Mutating a nanobody against the ribonuclease P protein component

Target, the ribonuclease P protein component from Alphaproteobacteria: MRRRADFLALRQAQGCSTKSFLAVKRPRNDDDSTIRFGFTVTKKIGKAVRRNRIRRRLREAARAVGPGHGEPGCDYVLIARAAAADRGWSALLDDLRRALLSLARNPK

Starting nanobody binder, numbered sequentially along its chain: QVQLQESGGGLVQPGGSLRLSCAASGFDIDEALVSWVRQAPGEGREWVSSIVAEVGLIFYAKSVKGRFTIARDNVKNTLYLLMDSLKSDDTAVYYCAKSGDGYKGDGPSWGQGTQVTVSS

Predicted starting complex, target first:
Amino acid sequence: MRRRADFLALRQAQGCSTKSFLAVKRPRNDDDSTIRFGFTVTKKIGKAVRRNRIRRRLREAARAVGPGHGEPGCDYVLIARAAAADRGWSALLDDLRRALLSLARNPK
Amino acid sequence: QVQLQESGGGLVQPGGSLRLSCAASGFDIDEALVSWVRQAPGEGREWVSSIVAEVGLIFYAKSVKGRFTIARDNVKNTLYLLMDSLKSDDTAVYYCAKSGDGYKGDGPSWGQGTQVTVSS
């Protein structure tokens, strides 16, 4: 009779807030090593044109930063904050890099 | 200043139910990832459940899925854990936690915990 605690201890949702977004990591527990990003921009952020711009910026940041910093086999959701509309490009990349680094560490 | 205050723990028989509360201040629980984590005597911390209410994301550990329900009341800024079908293995101190602010290098914020004891 082998306990399953070891599997369960490794499967938790983790979050990291930045100025631009809340990043949530979830391991997929599958055979696929790909790194996937989803993007959520609620209507509270602004009009459709602004929301689409934010979504596009987050997607491009994930494309730029994800391969070097994302954890294989994990899903990430970036939940935009209002500040994402005005965040400078290099700062947005730094936000994501720091978030992915933080999410790679186990909670203490 | 972020603060988290758990309550609602107690002694209950196996098969029983409890509702834990976590009153939050200093942040909006709807805009953060907030979690329940438990620690049994002599054990490390074990993640139980998490929610990001603003976007409807809810997660459960396999050991509690189907028995525990995470919920919140954003008017009271309070997180809940509804625990049904309790087992002796659920005996632990239960903490609520808020995800940290990565851009400040801050780790998670924790409450003081509330004891749940399931004893026959």

All structures and binding outcomes here were predicted by computation, not measured.

Trial 1. When the binder was mutated from Gly100 to Ile in CDR3, it was predicted to bind about as strongly as the starting design. The backbone hydrogen bond to target Ser17 remained, and another formed to target Gly15. Both used only main-chain atoms, which may explain why the side chain mattered little. The mutation was not kept.

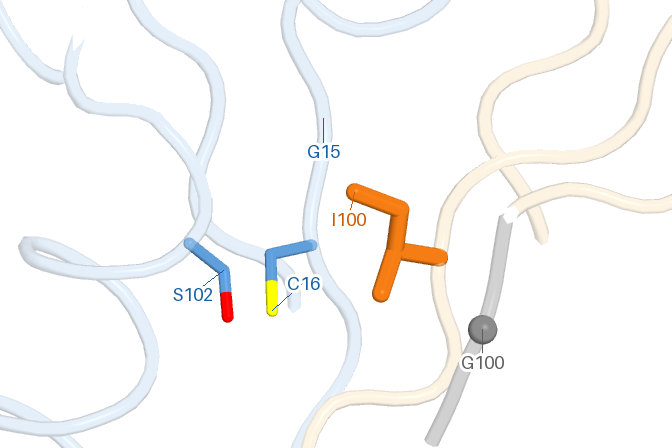
Gly100 to Ile, with the old side chain gray, the new one orange, and target Gly15, Cys16 and Ser102 blue. In every panel, a dashed line is a polar contact in that particular model; only those that persist from model to model count as bonds in the text.

Trial 2. Predicted binding after Leu33 to Asp, Val52 to Tyr and Asp101 to Asn was far weaker than at the start. Binder Leu33 had rested on target Val24, and Val52 on target Leu22 and Ile79, while Asp101 only grazed target Ser17. The variant could not be placed reliably. Charge or bulk may have disrupted the hydrophobic contacts, but no mutation could be singled out.

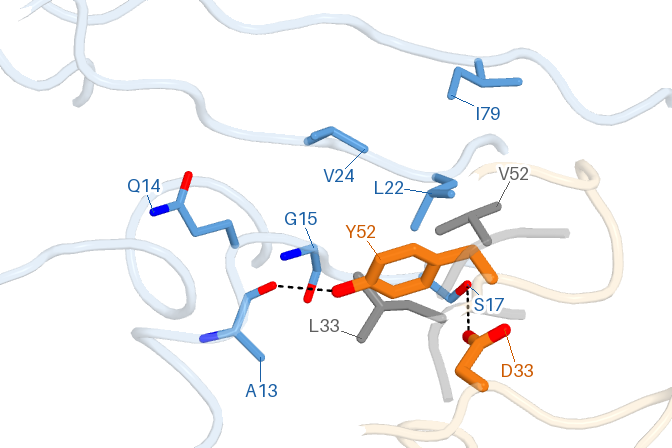
Val52 to Tyr and Leu33 to Asp, with target Leu22, Val24 and Ile79.

Trial 3. The Ser50 to Gly variant was predicted to bind worse than the starting design. Neither residue at this CDR2 position made steady contact with the target, yet the binder shifted. The contacts did not explain the loss, though glycine's flexibility may have loosened the neighbouring structure.

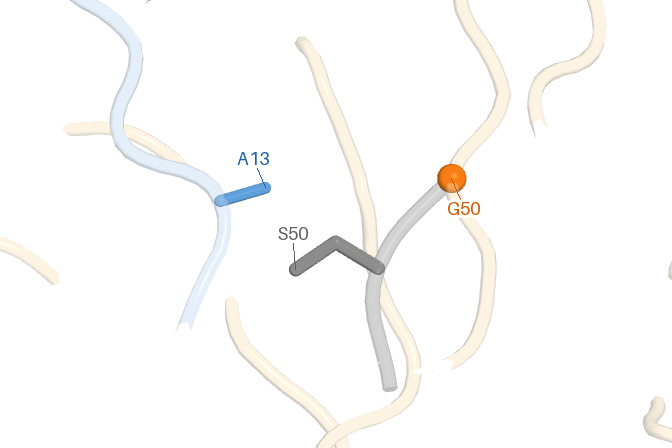
Ser50 to Gly, with target Ala13.

Trial 4. Combining Leu33 to Val, Ser50 to Asn and Phe59 to Tyr gave a large loss in computed affinity against the start. Binder Leu33 and Phe59 had both touched target Val24, and Phe59 also met target Arg26. No dependable binding arrangement emerged, so the cause remained unresolved.

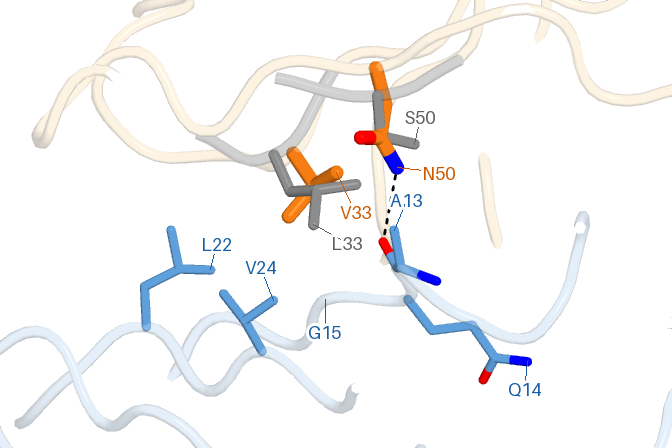
Leu33 to Val and Ser50 to Asn, with target Ala13, Leu22 and Val24.

Trial 5. Carrying Ser50 to Val, Val55 to Thr and Gly102 to Ala, the binder was severely impaired in predicted binding. Its Val55 had lain against target Thr40 and Ile79, and its Gly102 had shared a backbone hydrogen bond with target Ser17. The new complex was too uncertain to interpret, and the starting design remained the best so far.

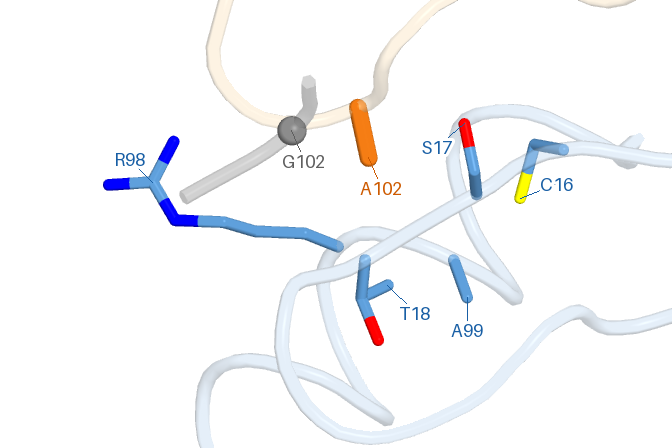
Gly102 to Ala, with target Ser17, Thr18 and Arg98.

Trial 6. Once Tyr103 to Asp was made in CDR3, the modelled interaction was strengthened. Tyrosine had leaned on target Thr18 and Lys19. Aspartate kept the first contact, hydrogen-bonded to the target's Lys19 backbone and formed a salt bridge with target Arg98. These attractions apparently outweighed repulsion from nearby target Asp95. This became the best design so far.

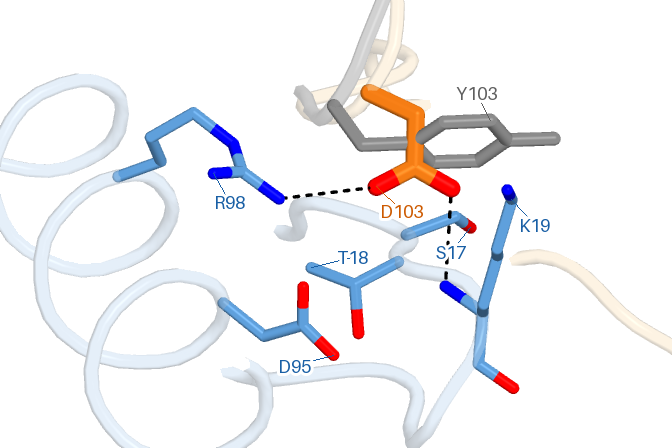
Tyr103 to Asp, with target Thr18, Lys19, Asp95 and Arg98.

Trial 7. When that design received Glu31 to Trp, Gly100 to Ala and Gly102 to Val, it was predicted to bind more strongly. In CDR1, Trp31 lay against target Ala80 and Arg81, and its backbone hydrogen bond moved from target Arg81 to Ser17. Binder Ala100 and Val102 retained their backbone bonds to target Ser17. Val102 added packing against target Cys16, Thr18 and Arg98, plus a backbone bond to that arginine, while binder Asp103 lost its salt bridge and hydrogen bond. Broader packing plausibly helped, though no mutation was isolated. All three were carried forward.

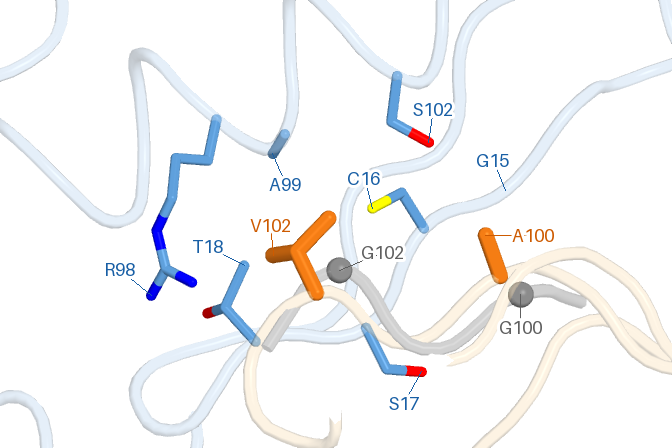
Gly102 to Val and Gly100 to Ala, with target Cys16, Ser17, Thr18 and Arg98.

Trial 8. Computed binding after Leu33 to Gln in CDR1 was far weaker than for the trial 7 design. Leucine had by then lain along target Ala13, Gln14 and Gly15. Glutamine traded the first contact for a hydrogen bond to that residue's backbone, and binder Trp31 lost its hold on target Ser17 and Ala80. A polar bond seemed a poor substitute for nonpolar packing here.

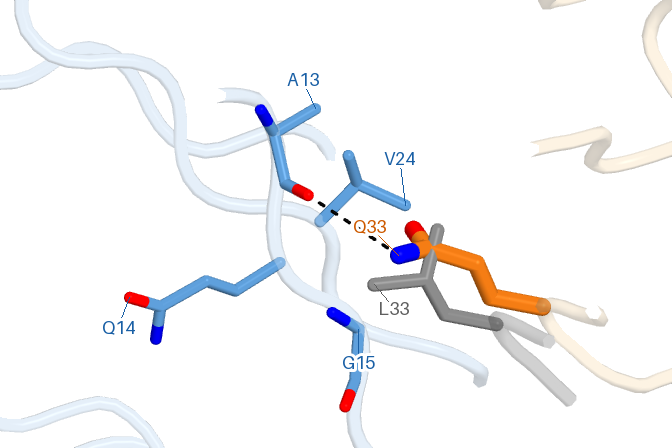
Leu33 to Gln, with target Ala13, Gln14 and Gly15.

Trial 9. The Ser99 to Ile variant was predicted to bind far worse than the best design so far. This CDR3 serine had touched only target Gly15, whereas isoleucine also reached target Cys16, Ser17 and Leu22. Binder Asp103 regained its salt bridge, but Trp31 and Leu33 lost contacts. The branched side chain may have crowded the site at CDR1's expense.

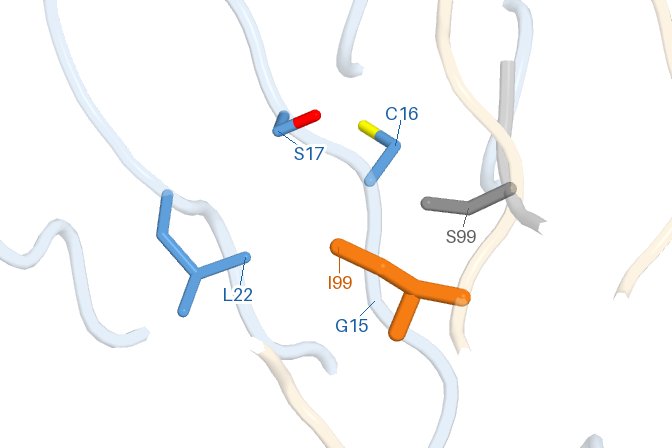
Ser99 to Ile, with target Gly15, Cys16, Ser17 and Leu22.

Trial 10. Phe59 to Ile in CDR2 gave essentially no change in computed affinity. Phenylalanine had touched target Ala13 and Arg26, and isoleucine retained only the arginine contact. An aromatic ring therefore seemed dispensable, but Phe59 stayed in the binder.

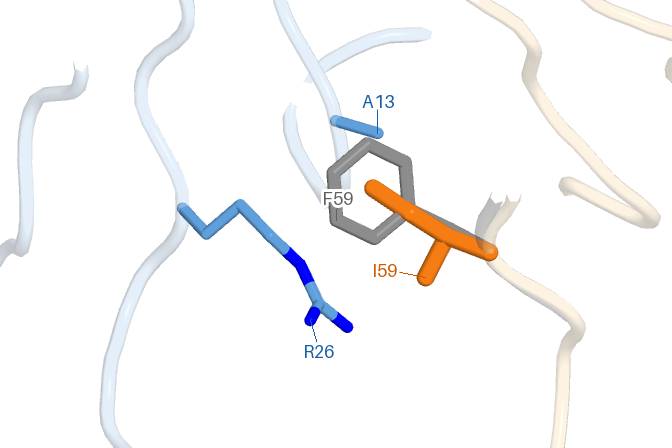
Phe59 to Ile, with the old binder overlaid on the new pose beside target Ala13 and Arg26.

Trial 11. Carrying Phe59 to Asn, the binder was impaired in predicted binding relative to the best design so far. Asparagine lost target Ala13 and scarcely reached target Arg26. A short polar group was probably less able to cover the arginine's long side chain.

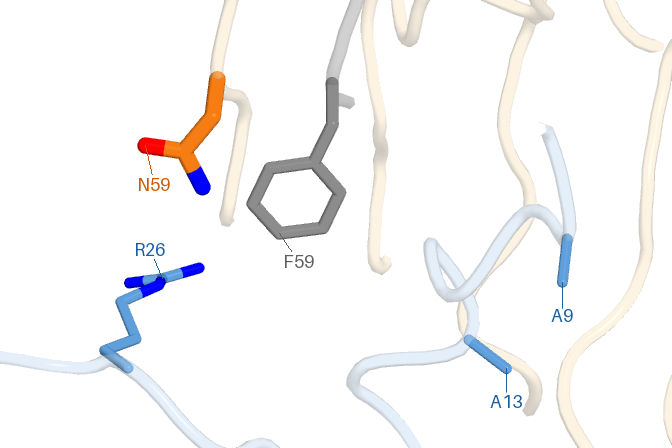
Phe59 to Asn, with target Ala13 and Arg26.

Trial 12. Once Glu54 to Tyr was made in CDR2, the modelled interaction stayed about as strong. A salt bridge with target Lys44 gave way to a hydrogen bond with target Thr42 and packing against target Thr42, Lys44 and Ile79. The exchange appeared roughly even, and the binder kept Glu54.

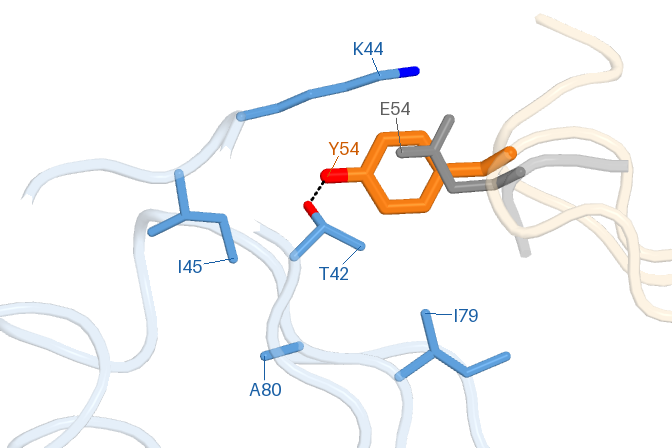
Glu54 to Tyr, with target Thr42, Lys44 and Ile79.

Trial 13. When mutated from Phe59 to Leu, the binder was expected to bind less strongly than the best design so far. Like isoleucine, leucine kept target Arg26 and lost target Ala13. This time, however, binder Leu33 also left that alanine, and binder Trp31 lost target Ser17 and Ala80. The contrast between the isomers suggested that shape mattered as well as hydrophobicity.

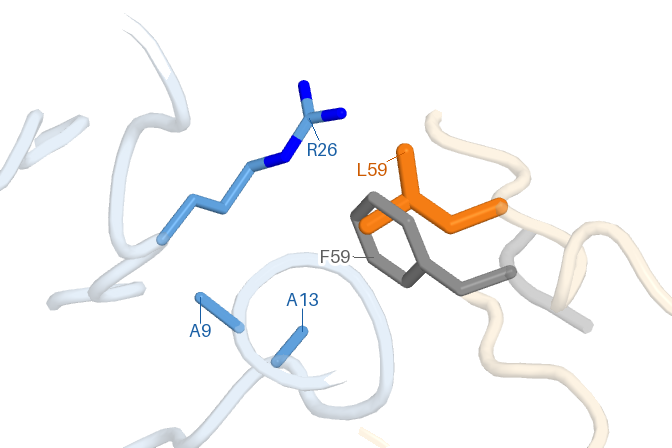
Phe59 to Leu, with target Ala13 and Arg26.

Trial 14. Predicted binding after Ser99 to Asn was stronger. Asparagine preserved the contact with target Gly15 and added a hydrogen bond to target Ser17, perhaps because its amide reached farther than serine's hydroxyl. Binder Glu54 gained packing against target Lys44, although binder Trp31 lost target Ser17 and Ala80. This became the best design so far.

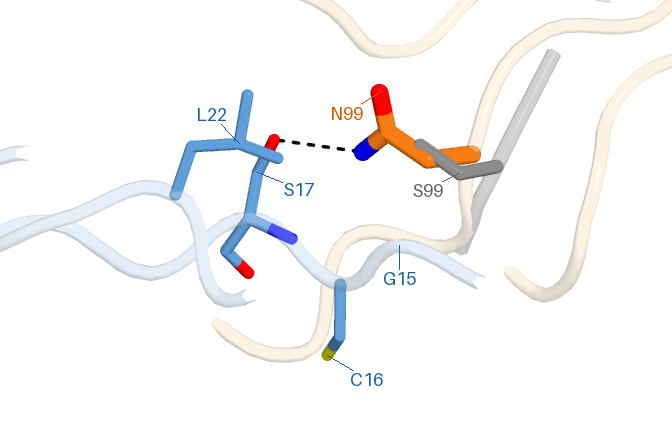
Ser99 to Asn, with target Gly15 and Ser17.

Trial 15. The variant with Ile58 to Thr, Asn99 to Asp and Asp103 to Ser was predicted to bind worse than the trial 14 design. Binder position 58 had no steady contact either way. Asp99 still hydrogen-bonded to target Ser17, and Ser103 added a bond to the target's Lys19 backbone, but binder Ala100 lost its bond to target Gly15. Partly burying a charge at position 99 may have been costly, though this was not tested alone.

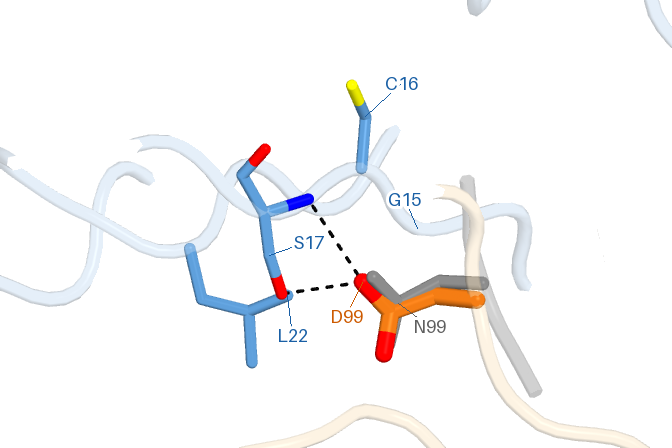
Asn99 to Asp, with target Gly15, Cys16 and Ser17.

Trial 16. Reverting Ala100 to Gly produced no appreciable change in computed affinity. The backbone bond to target Ser17 survived while that to target Gly15 disappeared. As in trial 1, the latter seemed to contribute little. The binder retained Ala100.

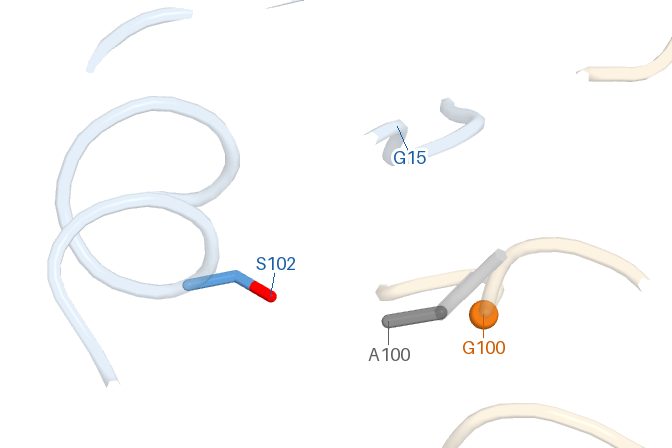
Ala100 to Gly, with target Gly15 and Ser102.

Trial 17. Carrying Val102 to Asn, the binder was about unchanged in predicted binding. Asparagine still touched target Cys16 and kept the backbone bond to target Ser17. It gave up packing against target Thr18 and Arg98, but hydrogen bonds to the target's Arg98 backbone and Ser102 apparently compensated. Valine was retained.

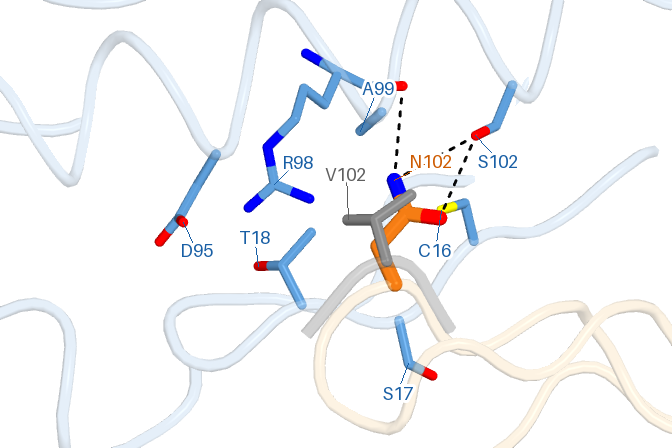
Val102 to Asn, with target Cys16, Ser17, Arg98 and Ser102.

Trial 18. Once Val52 to Ile, Asn99 to Thr and Asp101 to Glu were made, the modelled interaction was severely undermined. The binder shifted, and its residue 52 moved from target Leu22 to Ile79. Thr99 lacked the hydrogen bond to target Ser17, and Glu101 only brushed that serine, where aspartate had packed. Loosening of CDR3 was a plausible cause, but the three effects could not be separated.

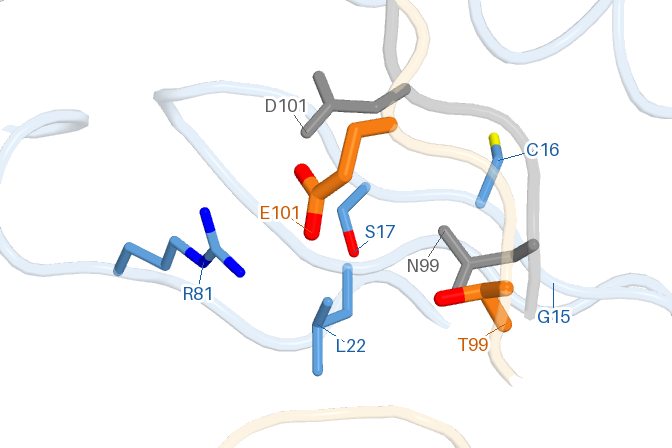
Asn99 to Thr and Asp101 to Glu, with target Gly15, Ser17 and Arg81.

Trial 19. When mutated from Asn99 to Tyr, the binder was predicted to bind far less strongly than the best design so far. Tyrosine lost the bond to target Ser17 and reached target Leu10 and Ala13. The binder moved, gaining CDR2 contacts while its Leu33 left target Ala13, Gln14 and Gly15. The ring was probably too large for the previous arrangement.

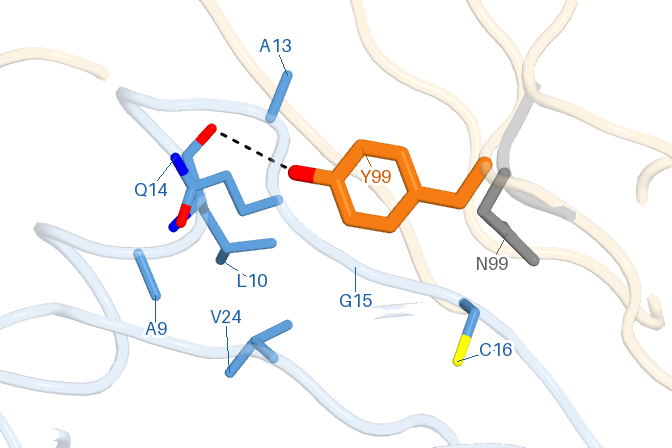
Asn99 to Tyr, with target Leu10, Ala13 and Gly15.

The best design overall came from trial 14 and carried Glu31 to Trp, Ser99 to Asn, Gly100 to Ala, Gly102 to Val and Tyr103 to Asp. It was predicted to bind far better than the start, with a confidently modelled interface.

Final sequence: QVQLQESGGGLVQPGGSLRLSCAASGFDIDWALVSWVRQAPGEGREWVSSIVAEVGLIFYAKSVKGRFTIARDNVKNTLYLLMDSLKSDDTAVYYCAKNADVDKGDGPSWGQGTQVTVSS

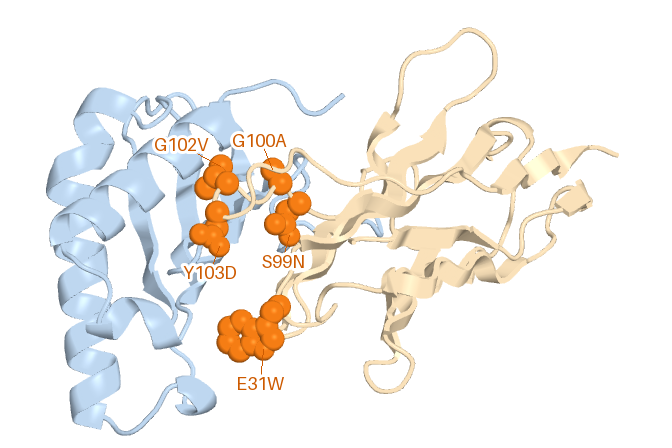
The final complex, with the target pale blue, the binder pale orange and the mutated side chains as orange spheres.

The predictions favored a CDR3 running along the target strand from Gly15 to Thr18, held by backbone hydrogen bonds from binder positions 100 and 102. Position 100 tolerated Gly, Ala or Ile, and Val and Asn served similarly at 102. Position 99 was more selective, doing best with a compact, neutral Asn bonded to target Ser17. At 103, Asp was preferred to Tyr beside target Lys19, although its salt bridge to target Arg98 did not persist. The contribution of binder Trp31 remained uncertain.

Around CDR3, the predictions favored nonpolar binder residues: Leu33 against target Ala13 to Gly15, and Phe or Ile at 59 against target Arg26. Binder Val52 and Val55 covered target Leu22, Thr40 and Ile79, though neither was varied alone, and position 54 accepted Glu or Tyr beside target Lys44. The predictions argued against Ile or Tyr at 99, Gln at 33, Asn or Leu at 59, and replacing binder Ser50, despite its lack of steady target contact.